The target was the DUF3168 domain-containing protein from Rheinheimera.

Target sequence: MSDAAPIEFTIRDYLLAQPEIQALVVDRITPVYPDEDAEFPYIIYQASKPKRQRDLDGEKSDIGDFVMTFKLVAENFVQLKLLVKEVTTALEDCTDANDHYAFINIDVEEVDQEGDPEQLWVSSDLVSEITFKYMS

Starting binder sequence: MLSIEEIAEKGAREYEELMRQVSNPENREEIQLYYEFLPQQVIKYGRRAEAIPDPEEREEAEREFQEQLELILSVFIRRGGEPVERDQ

Folding the sequences together gives this model.
Amino acid sequence: MSDAAPIEFTIRDYLLAQPEIQALVVDRITPVYPDEDAEFPYIIYQASKPKRQRDLDGEKSDIGDFVMTFKLVAENFVQLKLLVKEVTTALEDCTDANDHYAFINIDVEEVDQEGDPEQLWVSSDLVSEITFKYMS
Amino acid sequence: MLSIEEIAEKGAREYEELMRQVSNPENREEIQLYYEFLPQQVIKYGRRAEAIPDPEEREEAEREFQEQLELILSVFIRRGGEPVERDQ
């Protein structure tokens, strides 16, 4: 089974296609750290390696799991609340699929909220547990 | 194409109208958040455009930001246009 691109790129591209996400971050969704001089608000993400579930016989199934963590960063609480709401909604409503993956379920949990008074930003982390099916 | 000031005025008028129509508390909170977000963006882009010295670059930057502000406005209107919860 060949894998053309990392599965988290499918999620990133899905988010970038949502007008509600575009309205907040434009295209500012990047892996690990933001672009230099990134404007608020923006999203950064990291993903675990996908792992196949094993069935009762111990054989790998067509179902995989991985964790994708989003850090949502904004210059004030209003932006952050909007971003948390729109990203959570988009992820929970995701039924996207391509030739390689079909997403079954995405569970989202907001785990932290931070601020840096010296740099005047606030952030929240969203932890997404993603279950998907390998296609073809 | 609406000017930046016209986008802000339209946002305020849409907010007033939507808040009269929408009764669901969750939808009202969402409308309020967008209403606070839109003028923040209008002010931010206005200040940035004023800081660009080259007139041609300034005009292009204003066009790009205006398109973004119109996108924000369209999402705002769509959120307010969502139906009130089911008839009871």

All structures and binding outcomes here were computed, not measured.

Step 1 made p.Glu36Arg in the starting binder, the first template (the best design so far). Glu36, in helix 2, had rested against target Val78. Assessed against the target, the variant showed a large loss in predicted affinity. No reliable complex emerged, perhaps because a long, positive side chain sat poorly near target Lys81.

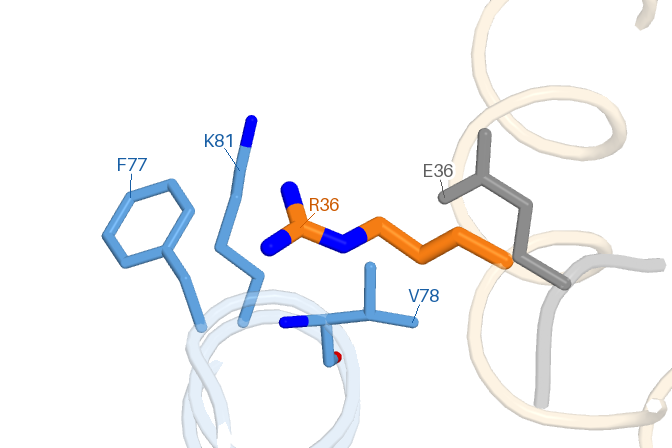
Binder p.Glu36Arg on the template's pose near target Val78 and Lys81, with the old side chain gray, the new one orange and target residues blue. Here and below, any dashes link polar atoms that lie close in one sampled model; the text counts only contacts that most of the models share.

Step 2 was p.Phe37Tyr/p.Arg79Ser. Phe37 had nestled against target Leu24, Gln79 and Leu82, while Arg79, in helix 3, formed a salt bridge with target Glu86. The pair seemed to hurt modelled binding badly. The binder could not be placed with confidence, and either a hydroxyl in a greasy site or the missing salt bridge could have been responsible.

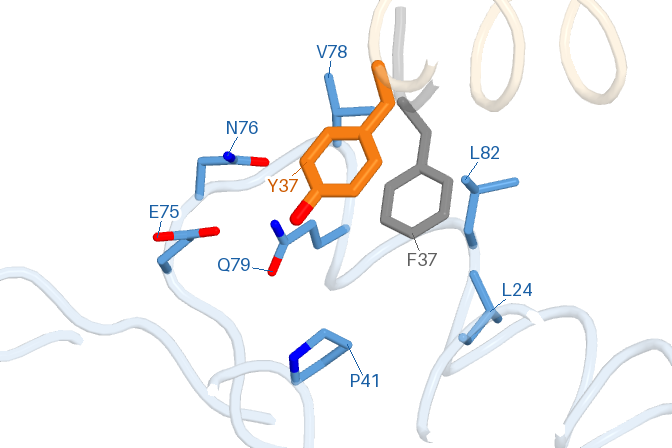
Binder p.Phe37Tyr on the template's pose near target Leu24, Gln79 and Leu82.

Step 3, p.Leu71Trp, replaced a helix 3 leucine lying against target Gln22 and Ala23. It was predicted to be strongly affinity-lowering. No dependable pose was found, suggesting that the indole ring was too bulky to lie against this target helix.

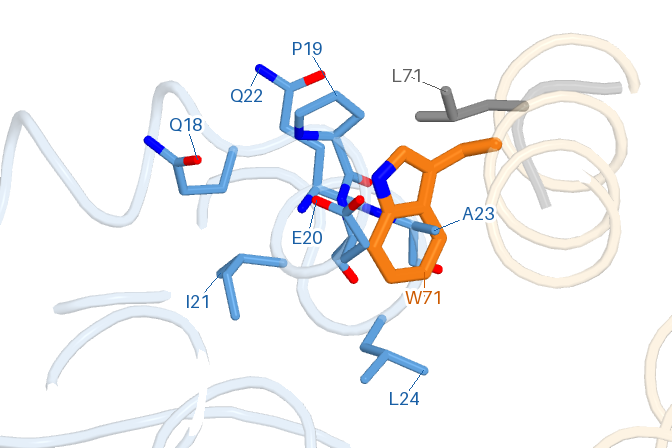
Binder p.Leu71Trp on the template's pose near target Gln22 and Ala23.

Step 4 was p.Gln40Arg/p.Arg48His. Gln40 had hydrogen-bonded to target Asn76, and Arg48 had paired with target Glu39. Afterwards, the binder was expected to hold on far more loosely than the template. Its placement was uncertain. Histidine, short and mostly neutral, may have failed to replace arginine, but the two mutations were not separated.

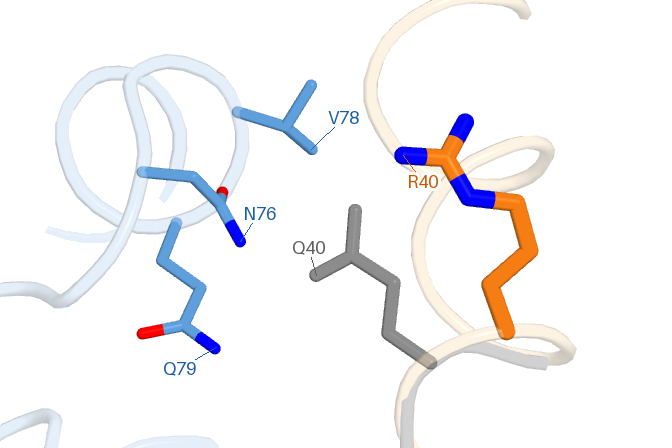
Binder p.Gln40Arg on the template's pose near target Asn76, Val78 and Gln79.

Step 5 was p.Tyr34Ile/p.Lys44Glu. Tyr34 had touched target Leu82 and hydrogen-bonded to Glu86. Lys44 had bonded to the backbone of target Phe40 and formed a salt bridge with Glu75. Computed affinity fell steeply, and no convincing complex formed. Isoleucine lacks tyrosine's hydroxyl and glutamate reverses lysine's charge, so both were plausible causes.

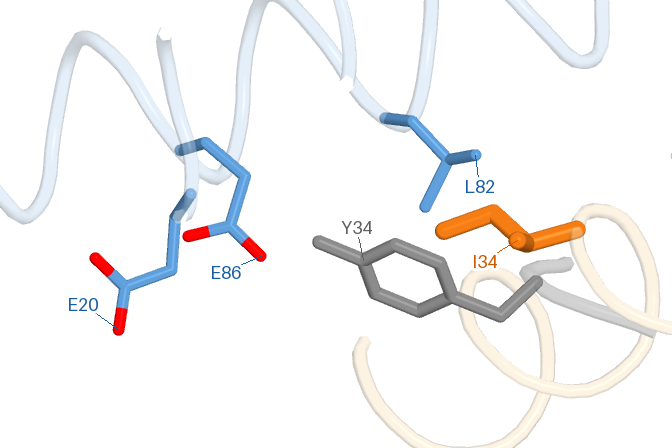
Binder p.Tyr34Ile on the template's pose near target Leu82 and Glu86.

Step 6, p.Glu29Met/p.Leu71Val, changed a glutamate paired with target Lys81 and the leucine beside target Gln22 and Ala23. It appeared to do heavy damage to predicted binding. The pose was unresolved. Methionine cannot form a salt bridge, and valine is shorter and less suited to helices than leucine, so either might have mattered.

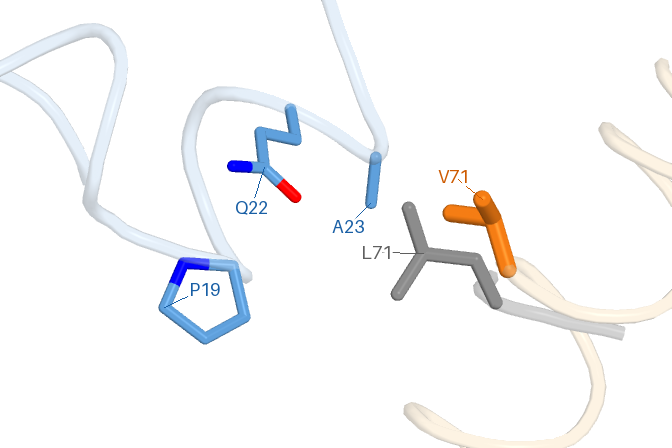
Binder p.Leu71Val on the template's pose near target Pro19, Gln22 and Ala23.

Step 7, p.Phe37Tyr/p.Leu71Phe, altered the ring contacting target Leu24, Gln79 and Leu82, along with the leucine on target Gln22 and Ala23. The model rated it severely affinity-lowering. There was no trustworthy pose. Both variants containing Tyr37 had now lost their footing, which cast suspicion on the hydroxyl without isolating it.

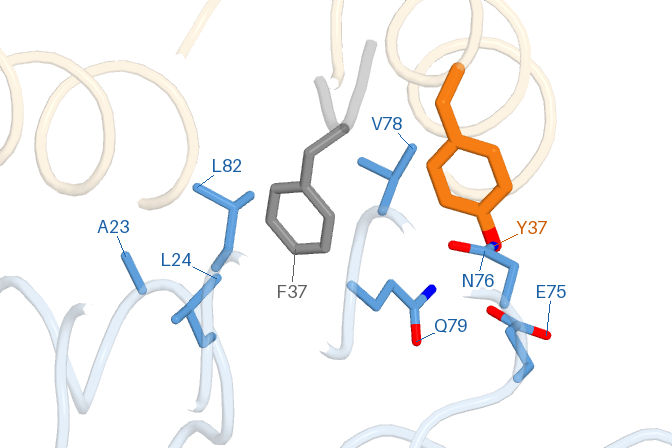
Binder p.Phe37Tyr on the template's pose near target Leu24, Asn76, Gln79 and Leu82.

Step 8 was p.Leu33Ile/p.Gln68Phe. Leu33 had leaned on target Leu82, while Gln68 hydrogen-bonded to the backbone of target Gln22 and Ala23 and touched Val26. The predicted grip became much looser than the template's. No clear binding position remained. Phenylalanine cannot make those hydrogen bonds, though isoleucine's different branching may also have interfered.

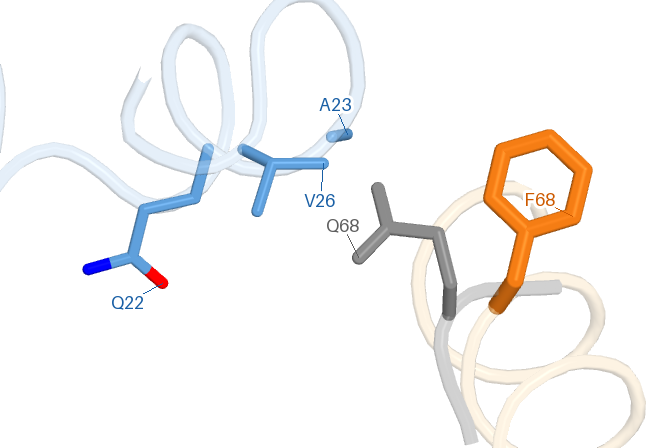
Binder p.Gln68Phe on the template's pose near target Gln22, Ala23 and Val26.

Step 9, p.Glu50Ala/p.Glu67Ala, replaced one glutamate in helix 2 and one in helix 3, neither in lasting contact with the target. The variant showed a gain in predicted affinity and became the template. The alanines made no lasting contact either, so contacts did not explain the gain. Steadier helices or less repulsion from the acidic target were possibilities.

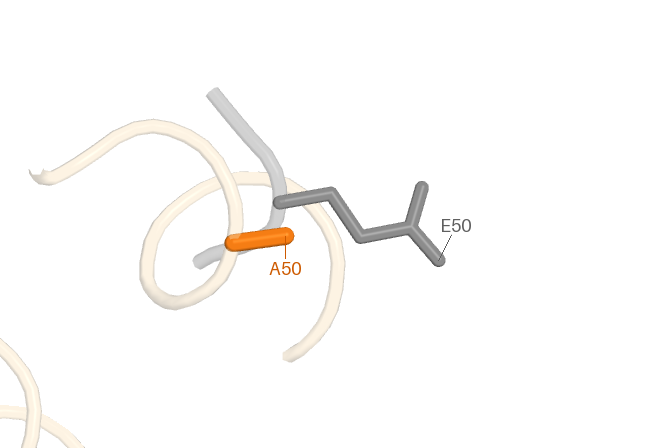
Binder p.Glu50Ala, with no target residue near enough to show.

Step 10 was p.Leu71Phe/p.Arg79Lys. Leu71 had lain against target Gln22 and Ala23, and Arg79 in this template bridged both target Glu20 and Glu86. The pair seemed to hurt modelled binding and was dropped. Phe71 additionally reached target Pro19, but Lys79 kept only Glu86, and binder Gln68 lost both backbone hydrogen bonds. Extra packing, including some by binder Tyr34 and Val75, apparently did not repay the lost polar contacts.

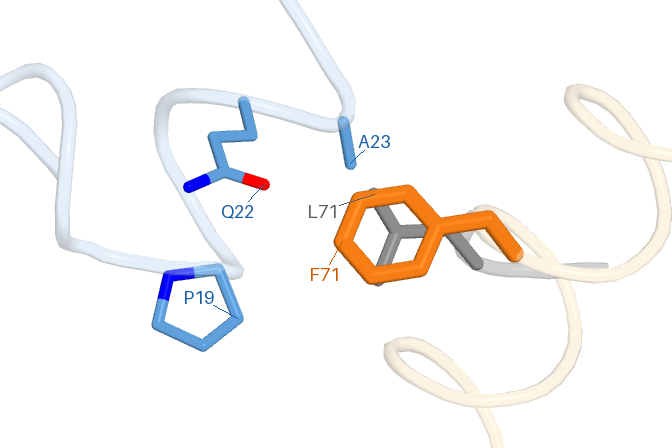
Binder p.Leu71Phe near target Pro19, Gln22 and Ala23.

Step 11 made p.Lys44Glu alone, at the lysine bound to target Glu75 and the Phe40 backbone. It was computed to be sharply affinity-lowering. The binder found no reliable position, probably because the new carboxylate faced target Glu39 and Glu75. This mutation could therefore have sufficed to explain step 5, leaving the importance of Tyr34 open.

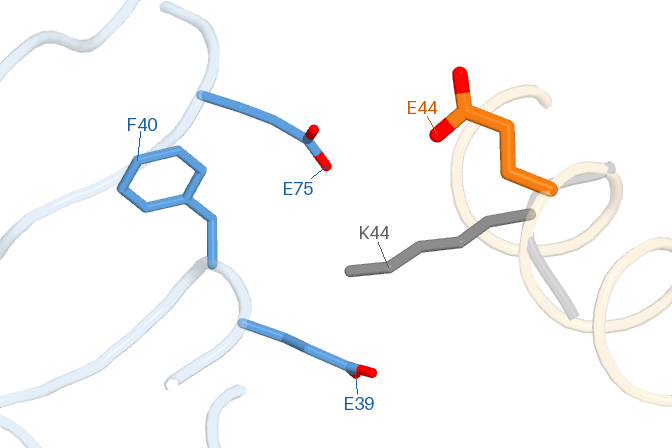
Binder p.Lys44Glu on the template's pose near target Glu39, Phe40 and Glu75.

Step 12, p.Ile72Lys, changed a helix 3 residue resting on target Ala23. The binder was then expected to hold on far less tightly than the template. No credible complex was obtained. An alanine methyl group offers a charge no partner, so the site probably needed a nonpolar side chain.

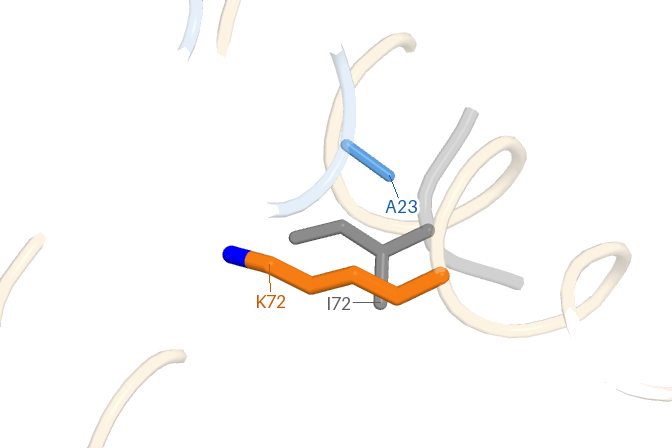
Binder p.Ile72Lys on the template's pose near target Ala23.

Step 13 was p.Glu30Leu/p.Glu85Arg. Glu30 had touched target Lys85 while sitting near the like-charged Glu86. Binder Glu85, in a loop, had no regular partner. Predicted affinity rose, and this variant became the template. Leu30 only grazed target Leu82, Lys85 and Glu86, while Arg85 met target Thr89 and formed a salt bridge with Asp93. Binder Glu29 and Leu33 gained contacts with target Lys85, and Tyr34 packed against target Glu86, although Lys44 lost its bridge to target Glu75. Relieved repulsion, the new charge pairs or both may have helped.

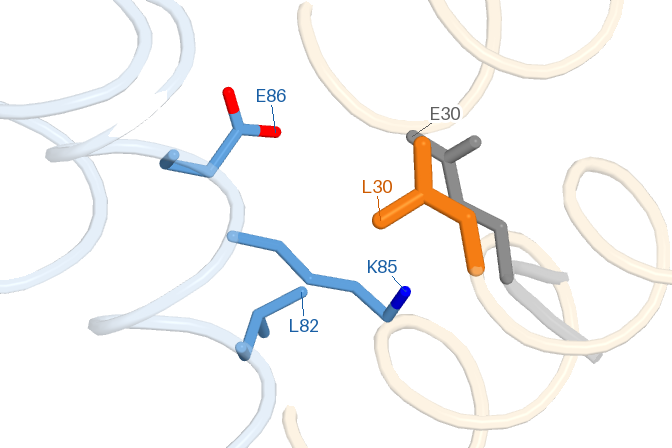
Binder p.Glu30Leu near target Leu82, Lys85 and Glu86.

Step 14 was p.Glu26Asp/p.Arg48Glu. Glu26 had no persistent target contact, whereas Arg48 paired with target Glu39. The combination looked very harmful to predicted binding. The pose was indeterminate. Turning a salt bridge into two facing acids was the likelier cause, consistent with step 4, though Arg48 was never changed alone.

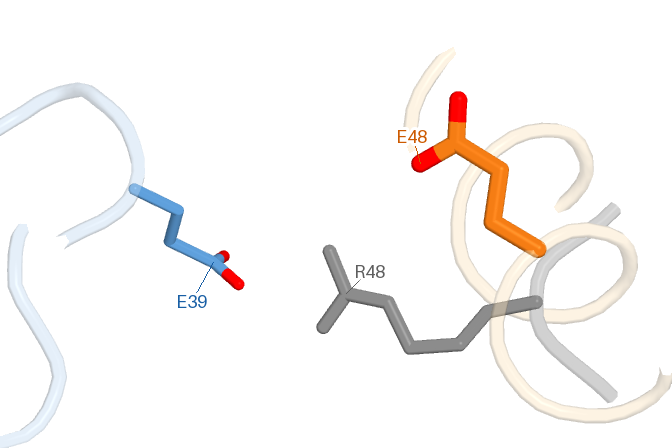
Binder p.Arg48Glu on the template's pose near target Glu39.

Step 15 was p.Glu29Trp/p.Glu36Met. Glu29 had bridged target Lys81 and Lys85, and Glu36 had touched target Val78. The variant was predicted to be greatly affinity-lowering. Met36 still touched Val78, but Trp29 made no stable contact, and binder Leu33 lost target Lys85. Salt bridges from binder Glu26 to target Lys85 and binder Lys44 to target Glu75 did not compensate. Removing two acids near the target's lysines was a plausible cause.

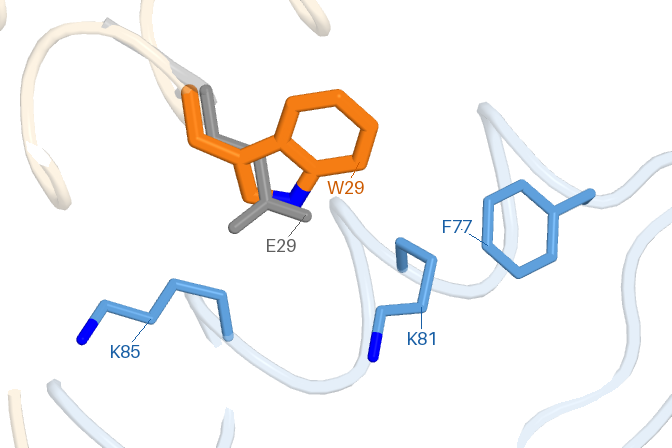
Binder p.Glu29Trp near target Phe77, Lys81 and Lys85.

Step 16, p.Leu71Lys/p.Arg79Lys, changed the leucine on target Gln22 and Ala23 and the arginine spanning target Glu20 and Glu86. The modelled hold was far weaker than the template's, with no settled pose. Lys79 had allowed a pose in step 10, on an earlier template, so the charge at position 71 was the stronger suspect.

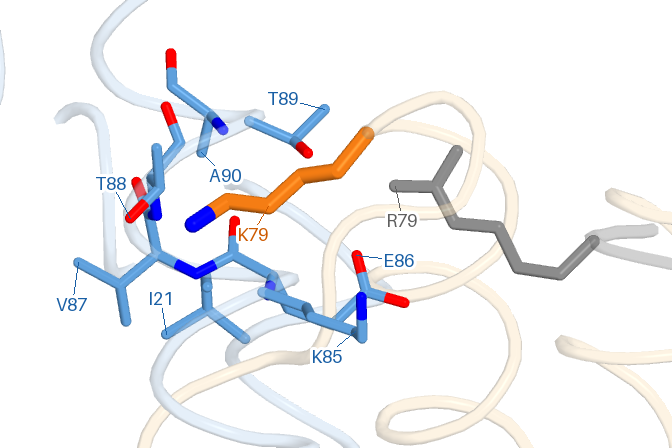
Binder p.Arg79Lys on the template's pose near target Lys85, Glu86 and Thr89.

Step 17, p.Met1Ser/p.Ala49Val, changed the first residue and a helix 2 alanine, neither engaged with the target. Computed affinity was essentially unchanged, and the template was kept. The new side chains also lacked steady contacts, which probably explained the indifference.

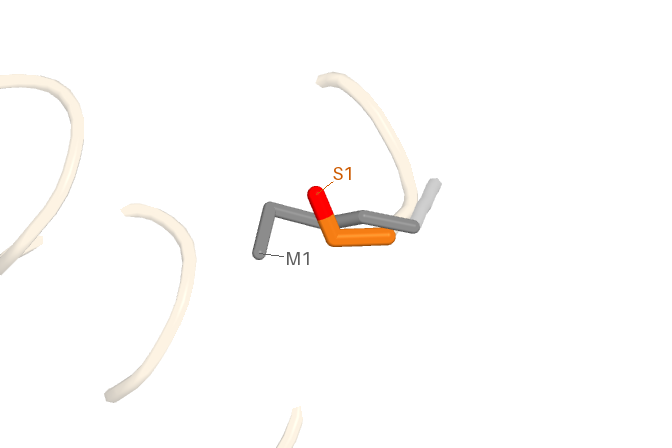
Binder p.Met1Ser, with no target residue near enough to show.

Step 18, p.Glu36Asp, shortened the acid resting on target Val78 by one carbon. It seemed to help predicted binding and was adopted. Asp36 still touched Val78, and the only added contact was between binder Gln68 and target Val26, so contacts explained little. Given the results with arginine and methionine, a compact, negative side chain may have suited this spot near target Lys81.

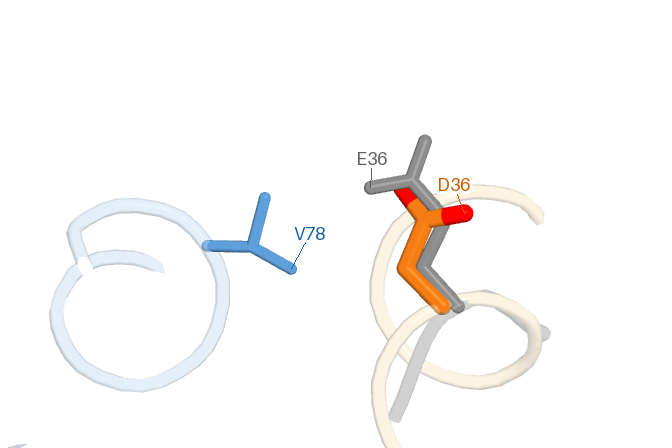
Binder p.Glu36Asp near target Val78.

The best design overall carried p.Glu30Leu/p.Glu36Asp/p.Glu50Ala/p.Glu67Ala/p.Glu85Arg. It was predicted to bind far better than the starting binder, with a confidently modelled interface.

Final binder sequence: MLSIEEIAEKGAREYEELMRQVSNPENRELIQLYYDFLPQQVIKYGRRAAAIPDPEEREEAEREFQAQLELILSVFIRRGGEPVRRDQ

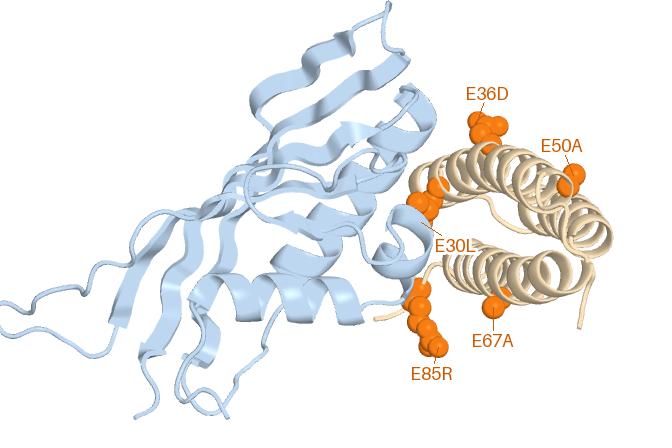
The final complex, with the target pale blue, the binder pale orange and side chains differing from the start shown as orange spheres.

The predictions favored a nonpolar core on binder helices 2 and 3. Leu33, Tyr34 and Phe37 gathered around target Leu82, with Tyr34 also hydrogen-bonding to Glu86. Leu71, Ile72 and Val75 covered target Ala23 and its neighbors. Tryptophan at 71 and lysine at 72 each fared badly alone, and no variant replacing Leu71 or Phe37 matched its template.

Around that core, the predictions favored matched polar groups. Binder Gln40 bonded to target Asn76, and Gln68 to the backbone of target Gln22 and Ala23. Basic residues suited the target's acids: Lys44 and Arg48 at Glu39, Arg78 at Glu20, and Arg79 at Glu86. Acids suited the region around target Lys81 and Lys85, with binder Glu29 bridging both and the short Asp36 resting on target Val78. Charge reversals at binder positions 36 and 44 were the clearest things to avoid, while evidence at 29, 33, 34, 37, 40, 48, 68 and 79 came only from paired mutations.

The predicted gains came from shortening one acid and replacing four at the edge of the interface or away from it. Even Arg85's new contacts were not among those of the final interface. The predictions thus favored preserving the core and its polar partners while trimming unneeded negative charge around them.